Substitutions in a minibinder against the ArsR repressor

A single tryptophan, the only one in the target, sits on a strand at the site we are considering. The target is ArsR, an arsenic resistance operon repressor from the Terrabacteria group, and the binder has 88 residues. All structures and binding effects here are computed predictions, not measurements.

Target: MSIQTDVDISGTAAGLKALGDPVRLRLLQELAGRPGGESCVCDLLELFDLSQPTISHHLKVLRGAGLVVSERRGTWMYYRVVTDAVRQLSDALRAMAVVSGSVEECR

Starting binder: GAREAFEKLLENPKVAEKFKEYISEEDYKELIREVKEKAPQIVLYNILDMVSEDEEDLREFVELFKENTNDRDILMAIDEFYNKVIGQ

Predicted structure:
Amino acid sequence: MSIQTDVDISGTAAGLKALGDPVRLRLLQELAGRPGGESCVCDLLELFDLSQPTISHHLKVLRGAGLVVSERRGTWMYYRVVTDAVRQLSDALRAMAVVSGSVEECR
Amino acid sequence: GAREAFEKLLENPKVAEKFKEYISEEDYKELIREVKEKAPQIVLYNILDMVSEDEEDLREFVELFKENTNDRDILMAIDEFYNKVIGQ
Repeated sequence: MSIQTDVDISGTAAGLKALGDPVRLRLLQELAGRPGGESCVCDLLELFDLSQPTISHHLKVLRGAGLVVSERRGTWMYYRVVTDAVRQLSDALRAMAVVSGSVEECR
Repeated sequence: GAREAFEKLLENPKVAEKFKEYISEEDYKELIREVKEKAPQIVLYNILDMVSEDEEDLREFVELFKENTNDRDILMAIDEFYNKVIGQ
């Protein structure tokens, strides 16, 4: 069974809503740019002029949307980008960039 | 001050039992060592961040901590975290 004819509107909307914040976009960008797509909260705090509870809030929103996962290592939480989830959002938006009546070579 | 209050909080038997349900005994001992070495607010926030994967777990830990300390700095830090993470 294929879902390529329909976009998962609910899941796509939830993911996009989670990324509809400059801080959360920057957090995802920073995570994706690091080895393994991961970072501890300690390193993220150094890059943002924000309190630890504020960073934790944003990461929780990303985690709730399935865009990151978390893992405890010692006494620190590590967060990692779920690349498949990000790719799914990208694919959903790309599908909407193909308008009716335009027959072009794919991507 | 706040370090001593946080050490007593973490070593409180009710608190310790809850932690051992959530993390290994080795990790719990590491948290105790971290309180002696790091700013207690940092360790507190790390704990709250860890349990915040589940809103019910976070609420249970916040209630447990508040019931077992009267330290002003600890109570303020707990409220700040909870309001930022849940109360948005």

Each mutant carries one substitution in the binder and is compared with the running best, initially the starting design.

1. How would you describe the predicted impact of Ile23→Val on binding? Negligible, most likely. This loop residue rests against the target's Arg72, and valine, one carbon smaller, keeps that contact. The starting design remains the running best.

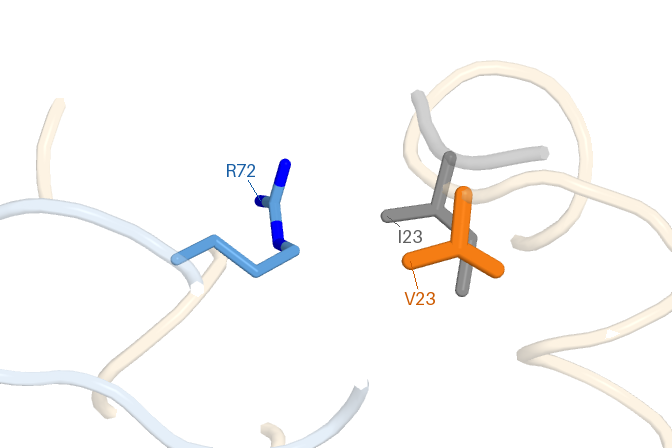
Ile23→Val beside the target's Arg72, with the old side chain gray, the new one orange and target residues blue. These views use one predicted model apiece and draw its polar contacts as dashes; the description keeps to bonds found in a majority of the models.

2. Does Gln88→Met leave the predicted affinity intact? Yes, it is essentially intact. The terminal glutamine touches the target's His57, whereas methionine finds no lasting partner. The binder also loses its Asp49 hydrogen bond to target Ser56 and its Glu53 contact with target Arg63, apparently at little cost. Methionine is not kept.

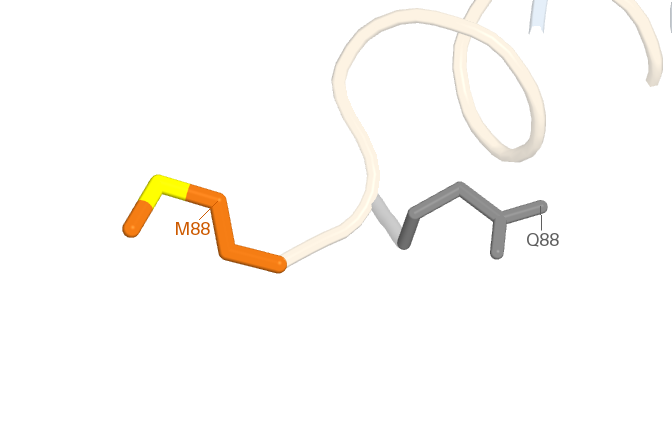
Gln88→Met, with the old binder laid onto the new pose and no target residue close enough to draw.

3. Is the Glu34→Gln mutant predicted to bind less well than the running best? No; better binding is predicted. In helix 3, glutamine keeps the hydrogen bond to the target's Thr75 but gives up the packing there. Binder Asp27 now touches Thr75, while binder Glu53 leaves target Arg63. A neutral amide may suit this uncharged partner because it sheds water more cheaply than a carboxylate. Gln34 is carried forward.

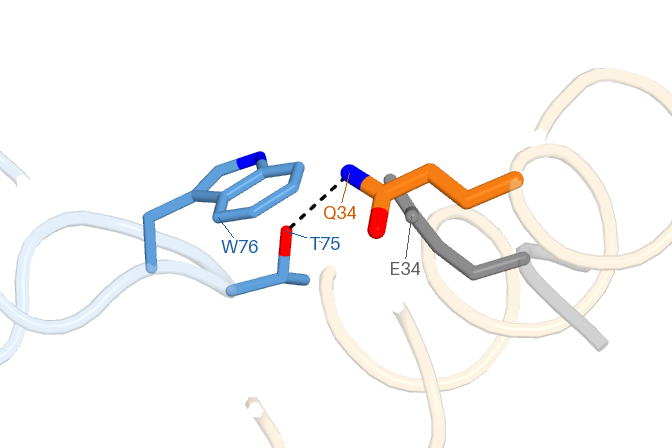
Glu34→Gln with the target's Thr75 and Trp76.

4. Is predicted binding gained or reduced with Met50→Ile? Reduced. Methionine in helix 4 lies against the target's Arg72 and Met77, and isoleucine keeps both and adds Thr75. The contacts alone do not explain the loss, though a branched side chain may fit less comfortably than a flexible one. Met50 stays.

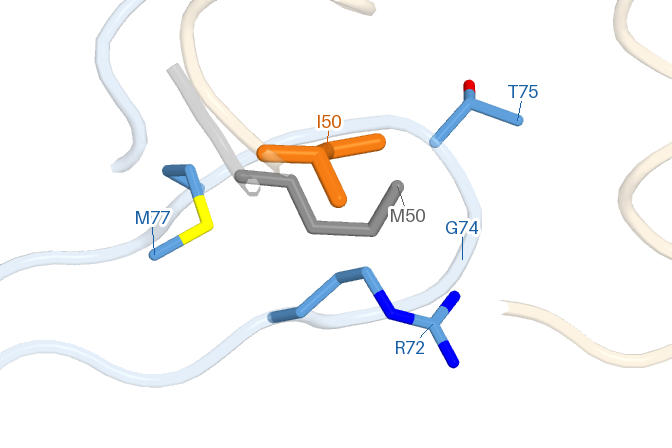
Met50→Ile with the target's Arg72, Gly74, Thr75 and Met77.

5. What's the computed binding outcome of Lys84→Tyr? A reduction. Lysine in helix 6 touches the target's Pro53, hydrogen-bonds to Thr54 and makes a backbone hydrogen bond with His57. The mutant cannot be placed reliably, so we can only infer that a rigid ring is a poor replacement for the slender, charged chain. Lys84 stays.

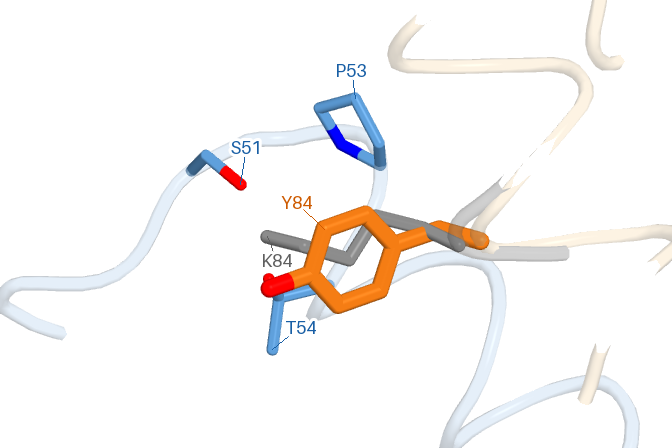
Lys84→Tyr with the target's Ser51, Pro53 and Thr54.

6. How would you describe the predicted impact of Leu31→Glu? Strongly negative, most likely. Leucine in helix 3 nestles against the target's Thr75, and with glutamate no dependable binding arrangement emerges. Putting a charge into a nonpolar contact is a plausible cause. Leu31 is retained.

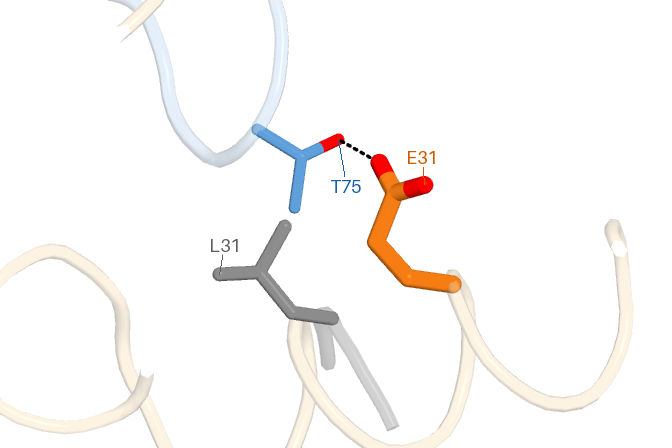
Leu31→Glu beside the target's Thr75.

7. Does Ile23→Asp leave the predicted affinity intact? No, it drops. Aspartate trades nonpolar contact with the target's Arg72 for a salt bridge, and binder Asp27 loses touch with target Gly74 and Thr75. Since valine is tolerated, this position seems to favor a hydrophobic group against the arginine, which already has Asp27 as a charged partner. Ile23 stays.

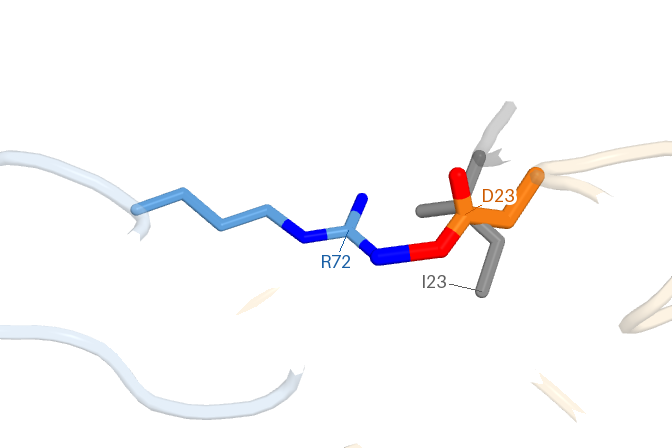
Ile23→Asp beside the target's Arg72.

8. Is the Asn46→Phe mutant expected to bind less well than the running best? Yes, much weaker binding is predicted. Asparagine in helix 4 hydrogen-bonds to the target's Gln52 and leans on Trp76. Phenylalanine might seem a natural neighbor for tryptophan, but the modelled complex becomes unreliable, perhaps because the ring is too bulky and lacks a polar group. Asn46 remains.

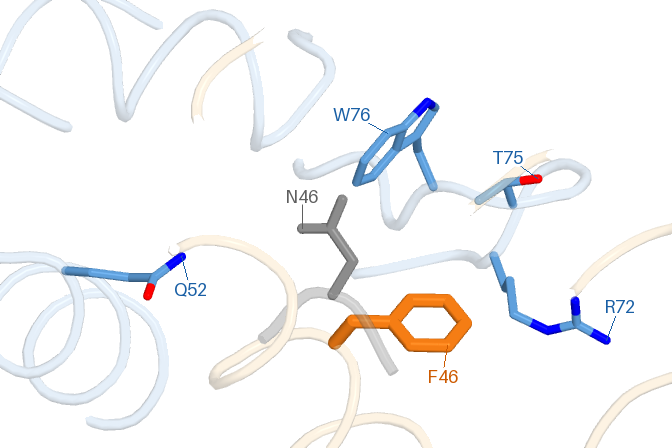
Asn46→Phe with the target's Gln52, Arg72, Thr75 and Trp76.

9. Is predicted binding gained or reduced with Glu53→Arg? Neither; it's about the same. In the running best, this helix 4 glutamate forms a salt bridge with the target's Arg63, hydrogen-bonds to Ser70 and touches Met77. Arginine keeps only the Met77 contact. That a charge reversal costs so little suggests the negative charge contributes little overall. Arginine is not adopted.

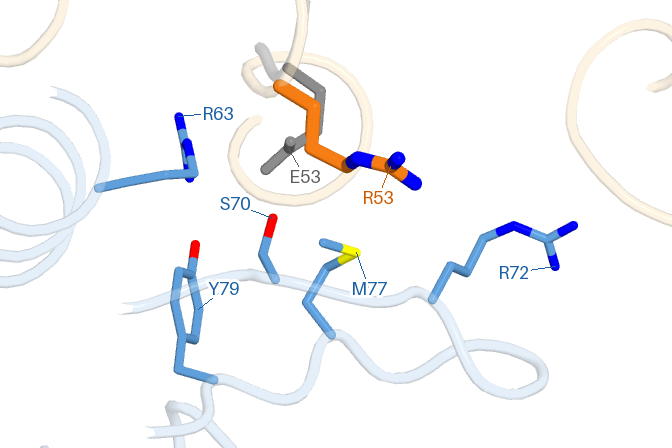
Glu53→Arg with the target's Arg63, Ser70, Arg72, Met77 and Tyr79.

10. What's the computed binding outcome of Tyr45→Leu? No meaningful shift. Leucine in helix 4 still meets the target's Gln52 and Pro53, and adds the target's own Leu45. Binder Ile42 picks up target Cys42 and Glu46, and binder Asn46 picks up target Val41. In exchange, the binder loses hydrogen bonds to target Gln52 and Ser56, and its Lys84 slips off target Pro53. These changes appear to cancel, and Tyr45 stays.

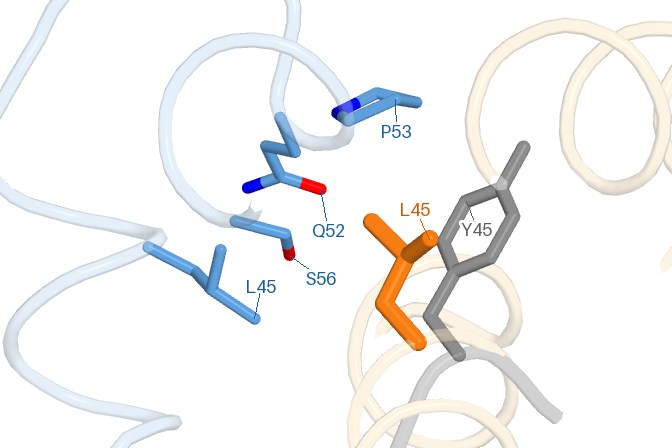
Tyr45→Leu with the target's Leu45, Gln52, Pro53 and Ser56.

11. How would you describe the predicted impact of Asp49→Glu? Positive, most likely. This helix 4 residue keeps its hydrogen bonds to the target's Ser56 and Tyr79, and now also lies against Val41, Met77 and Tyr79. The extra methylene probably fills space while preserving the polar pairing. Binder Tyr22 gains a backbone hydrogen bond with target Arg72, though binder Asp27 loses its salt bridge there. Glu49 joins the running best.

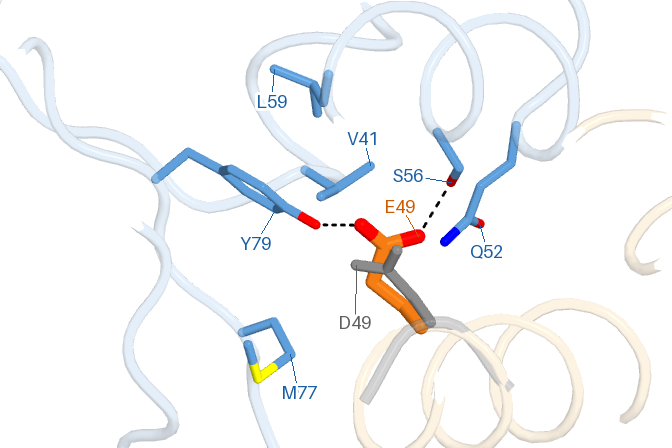
Asp49→Glu with the target's Val41, Gln52, Ser56, Leu59, Met77 and Tyr79.

12. Does Glu55→Asp leave the predicted affinity intact? No, it actually increases. Both acids in helix 5 form a salt bridge with the target's Lys60, so that contact alone does not explain the gain. Binder Asp27 recovers its bridge to target Arg72, and binder Ser52 gains a backbone hydrogen bond with target Arg63. The shorter side chain may let the binder settle more favorably. Asp55 is carried forward.

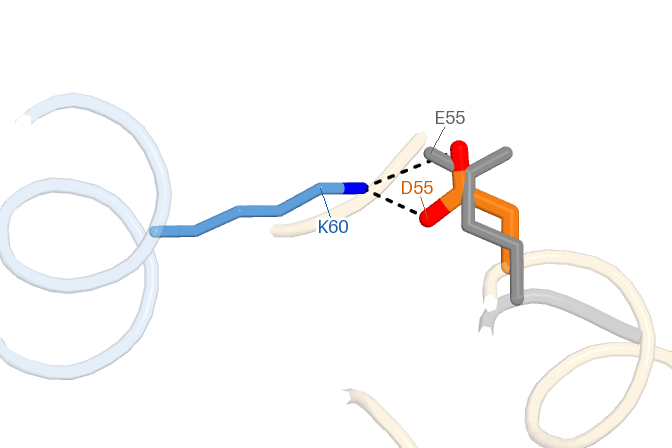
Glu55→Asp beside the target's Lys60.

13. Is the Asn12→Ala mutant predicted to bind less well than the running best? No, comparable binding is expected. Neither side chain in this loop makes a persistent contact with the target, so there is presumably little to gain or lose. Asn12 stays.

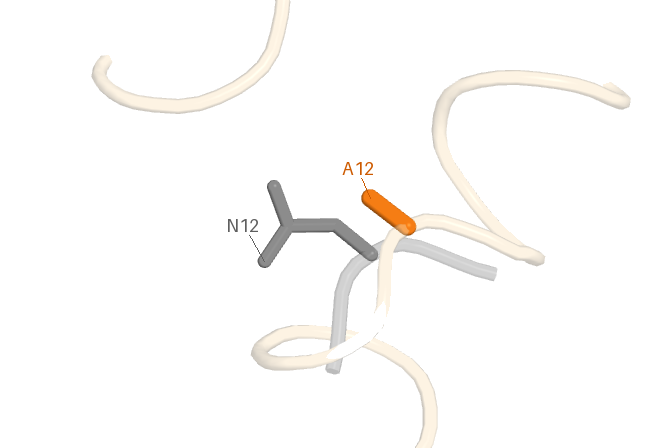
Asn12→Ala, with no target residue close enough to draw.

14. Is predicted binding gained or reduced with Phe81→Ile? Greatly reduced. The helix 6 phenylalanine covers the target's Pro53 and Ser56, while the isoleucine mutant yields no trustworthy placement. Aromatic faces pair well with proline rings, and a smaller, branched side chain probably cannot supply that surface. Phe81 is retained.

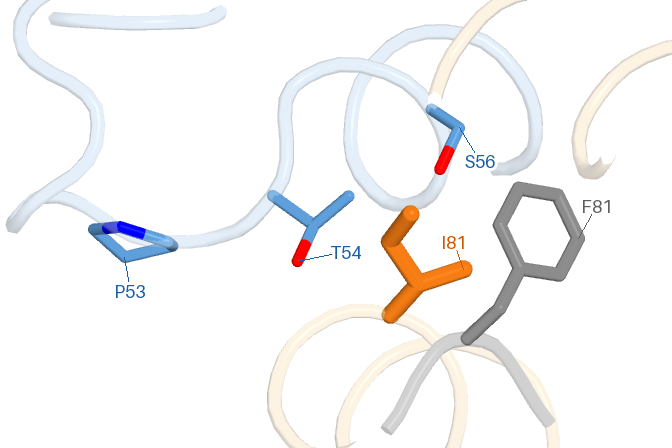
Phe81→Ile with the target's Pro53, Thr54 and Ser56.

15. What's the computed binding outcome of Asp27→Gln? A reduction. Glutamine in helix 3 still touches the target's Gly74 but forfeits the salt bridge to Arg72, and binder Ile23 loses that arginine too. The acid may help hold Arg72 where the isoleucine can reach it. Asp27 stays.

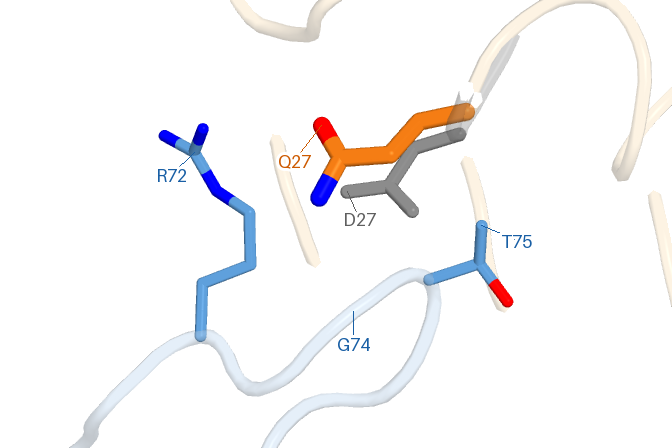
Asp27→Gln with the target's Arg72, Gly74 and Thr75.

16. How would you describe the predicted impact of Glu53→Gln? Positive, most likely. By now the glutamate only hydrogen-bonds to the target's Ser70 and touches Met77. Glutamine keeps both, adds a hydrogen bond to Tyr79, and engages Arg63 through packing and both side-chain and backbone hydrogen bonds. Binder Asn46, Ser52 and Gln88 lose links to target Gln52, Arg63 and His57, respectively. An amide both donates and accepts hydrogen bonds, which may explain why it suits this cluster better than glutamate or arginine. Gln53 is kept.

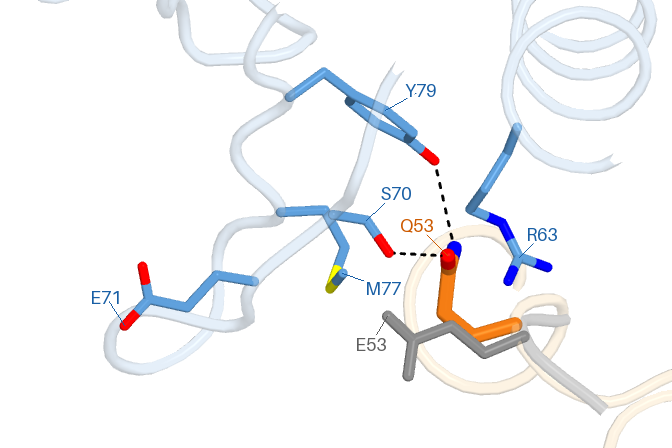
Glu53→Gln with the target's Arg63, Ser70, Glu71, Met77 and Tyr79.

The best design overall is Glu34→Gln + Asp49→Glu + Glu53→Gln + Glu55→Asp. It is predicted to bind far better than the start, with a confidently modelled interface.

Final binder: GAREAFEKLLENPKVAEKFKEYISEEDYKELIRQVKEKAPQIVLYNILEMVSQDDEDLREFVELFKENTNDRDILMAIDEFYNKVIGQ

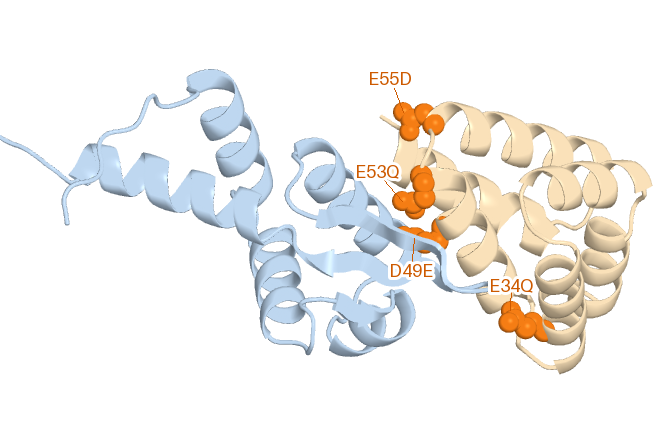
The whole final complex, with the target pale blue, the binder pale orange and the side chains that differ from the start as orange spheres.

What, then, does this target want? In the binder's helix 4, the predictions favor glutamate at 49, reaching target Ser56 and Tyr79, and glutamine at 53, among target Arg63, Ser70 and Tyr79. Beside them they favor flexible methionine at 50 and small, polar asparagine at 46. Around the target's Arg72 and Thr75, they favor hydrophobic binder residues at 23 and 31, aspartate at 27 and glutamine at 34. Along the target helix bearing Pro53 and Lys60, they favor the binder's aromatic Phe81, slender Lys84 and short, acidic Asp55.

Binder positions 12, 45 and 88 tolerate the replacements tried. The predictions argue against acids at 23 or 31, the aromatic rings tried at 46 and 84, isoleucine at 50 or 81, and removing the charge at 27. Above all, they favor small adjustments of length or charge at polar positions already facing the target.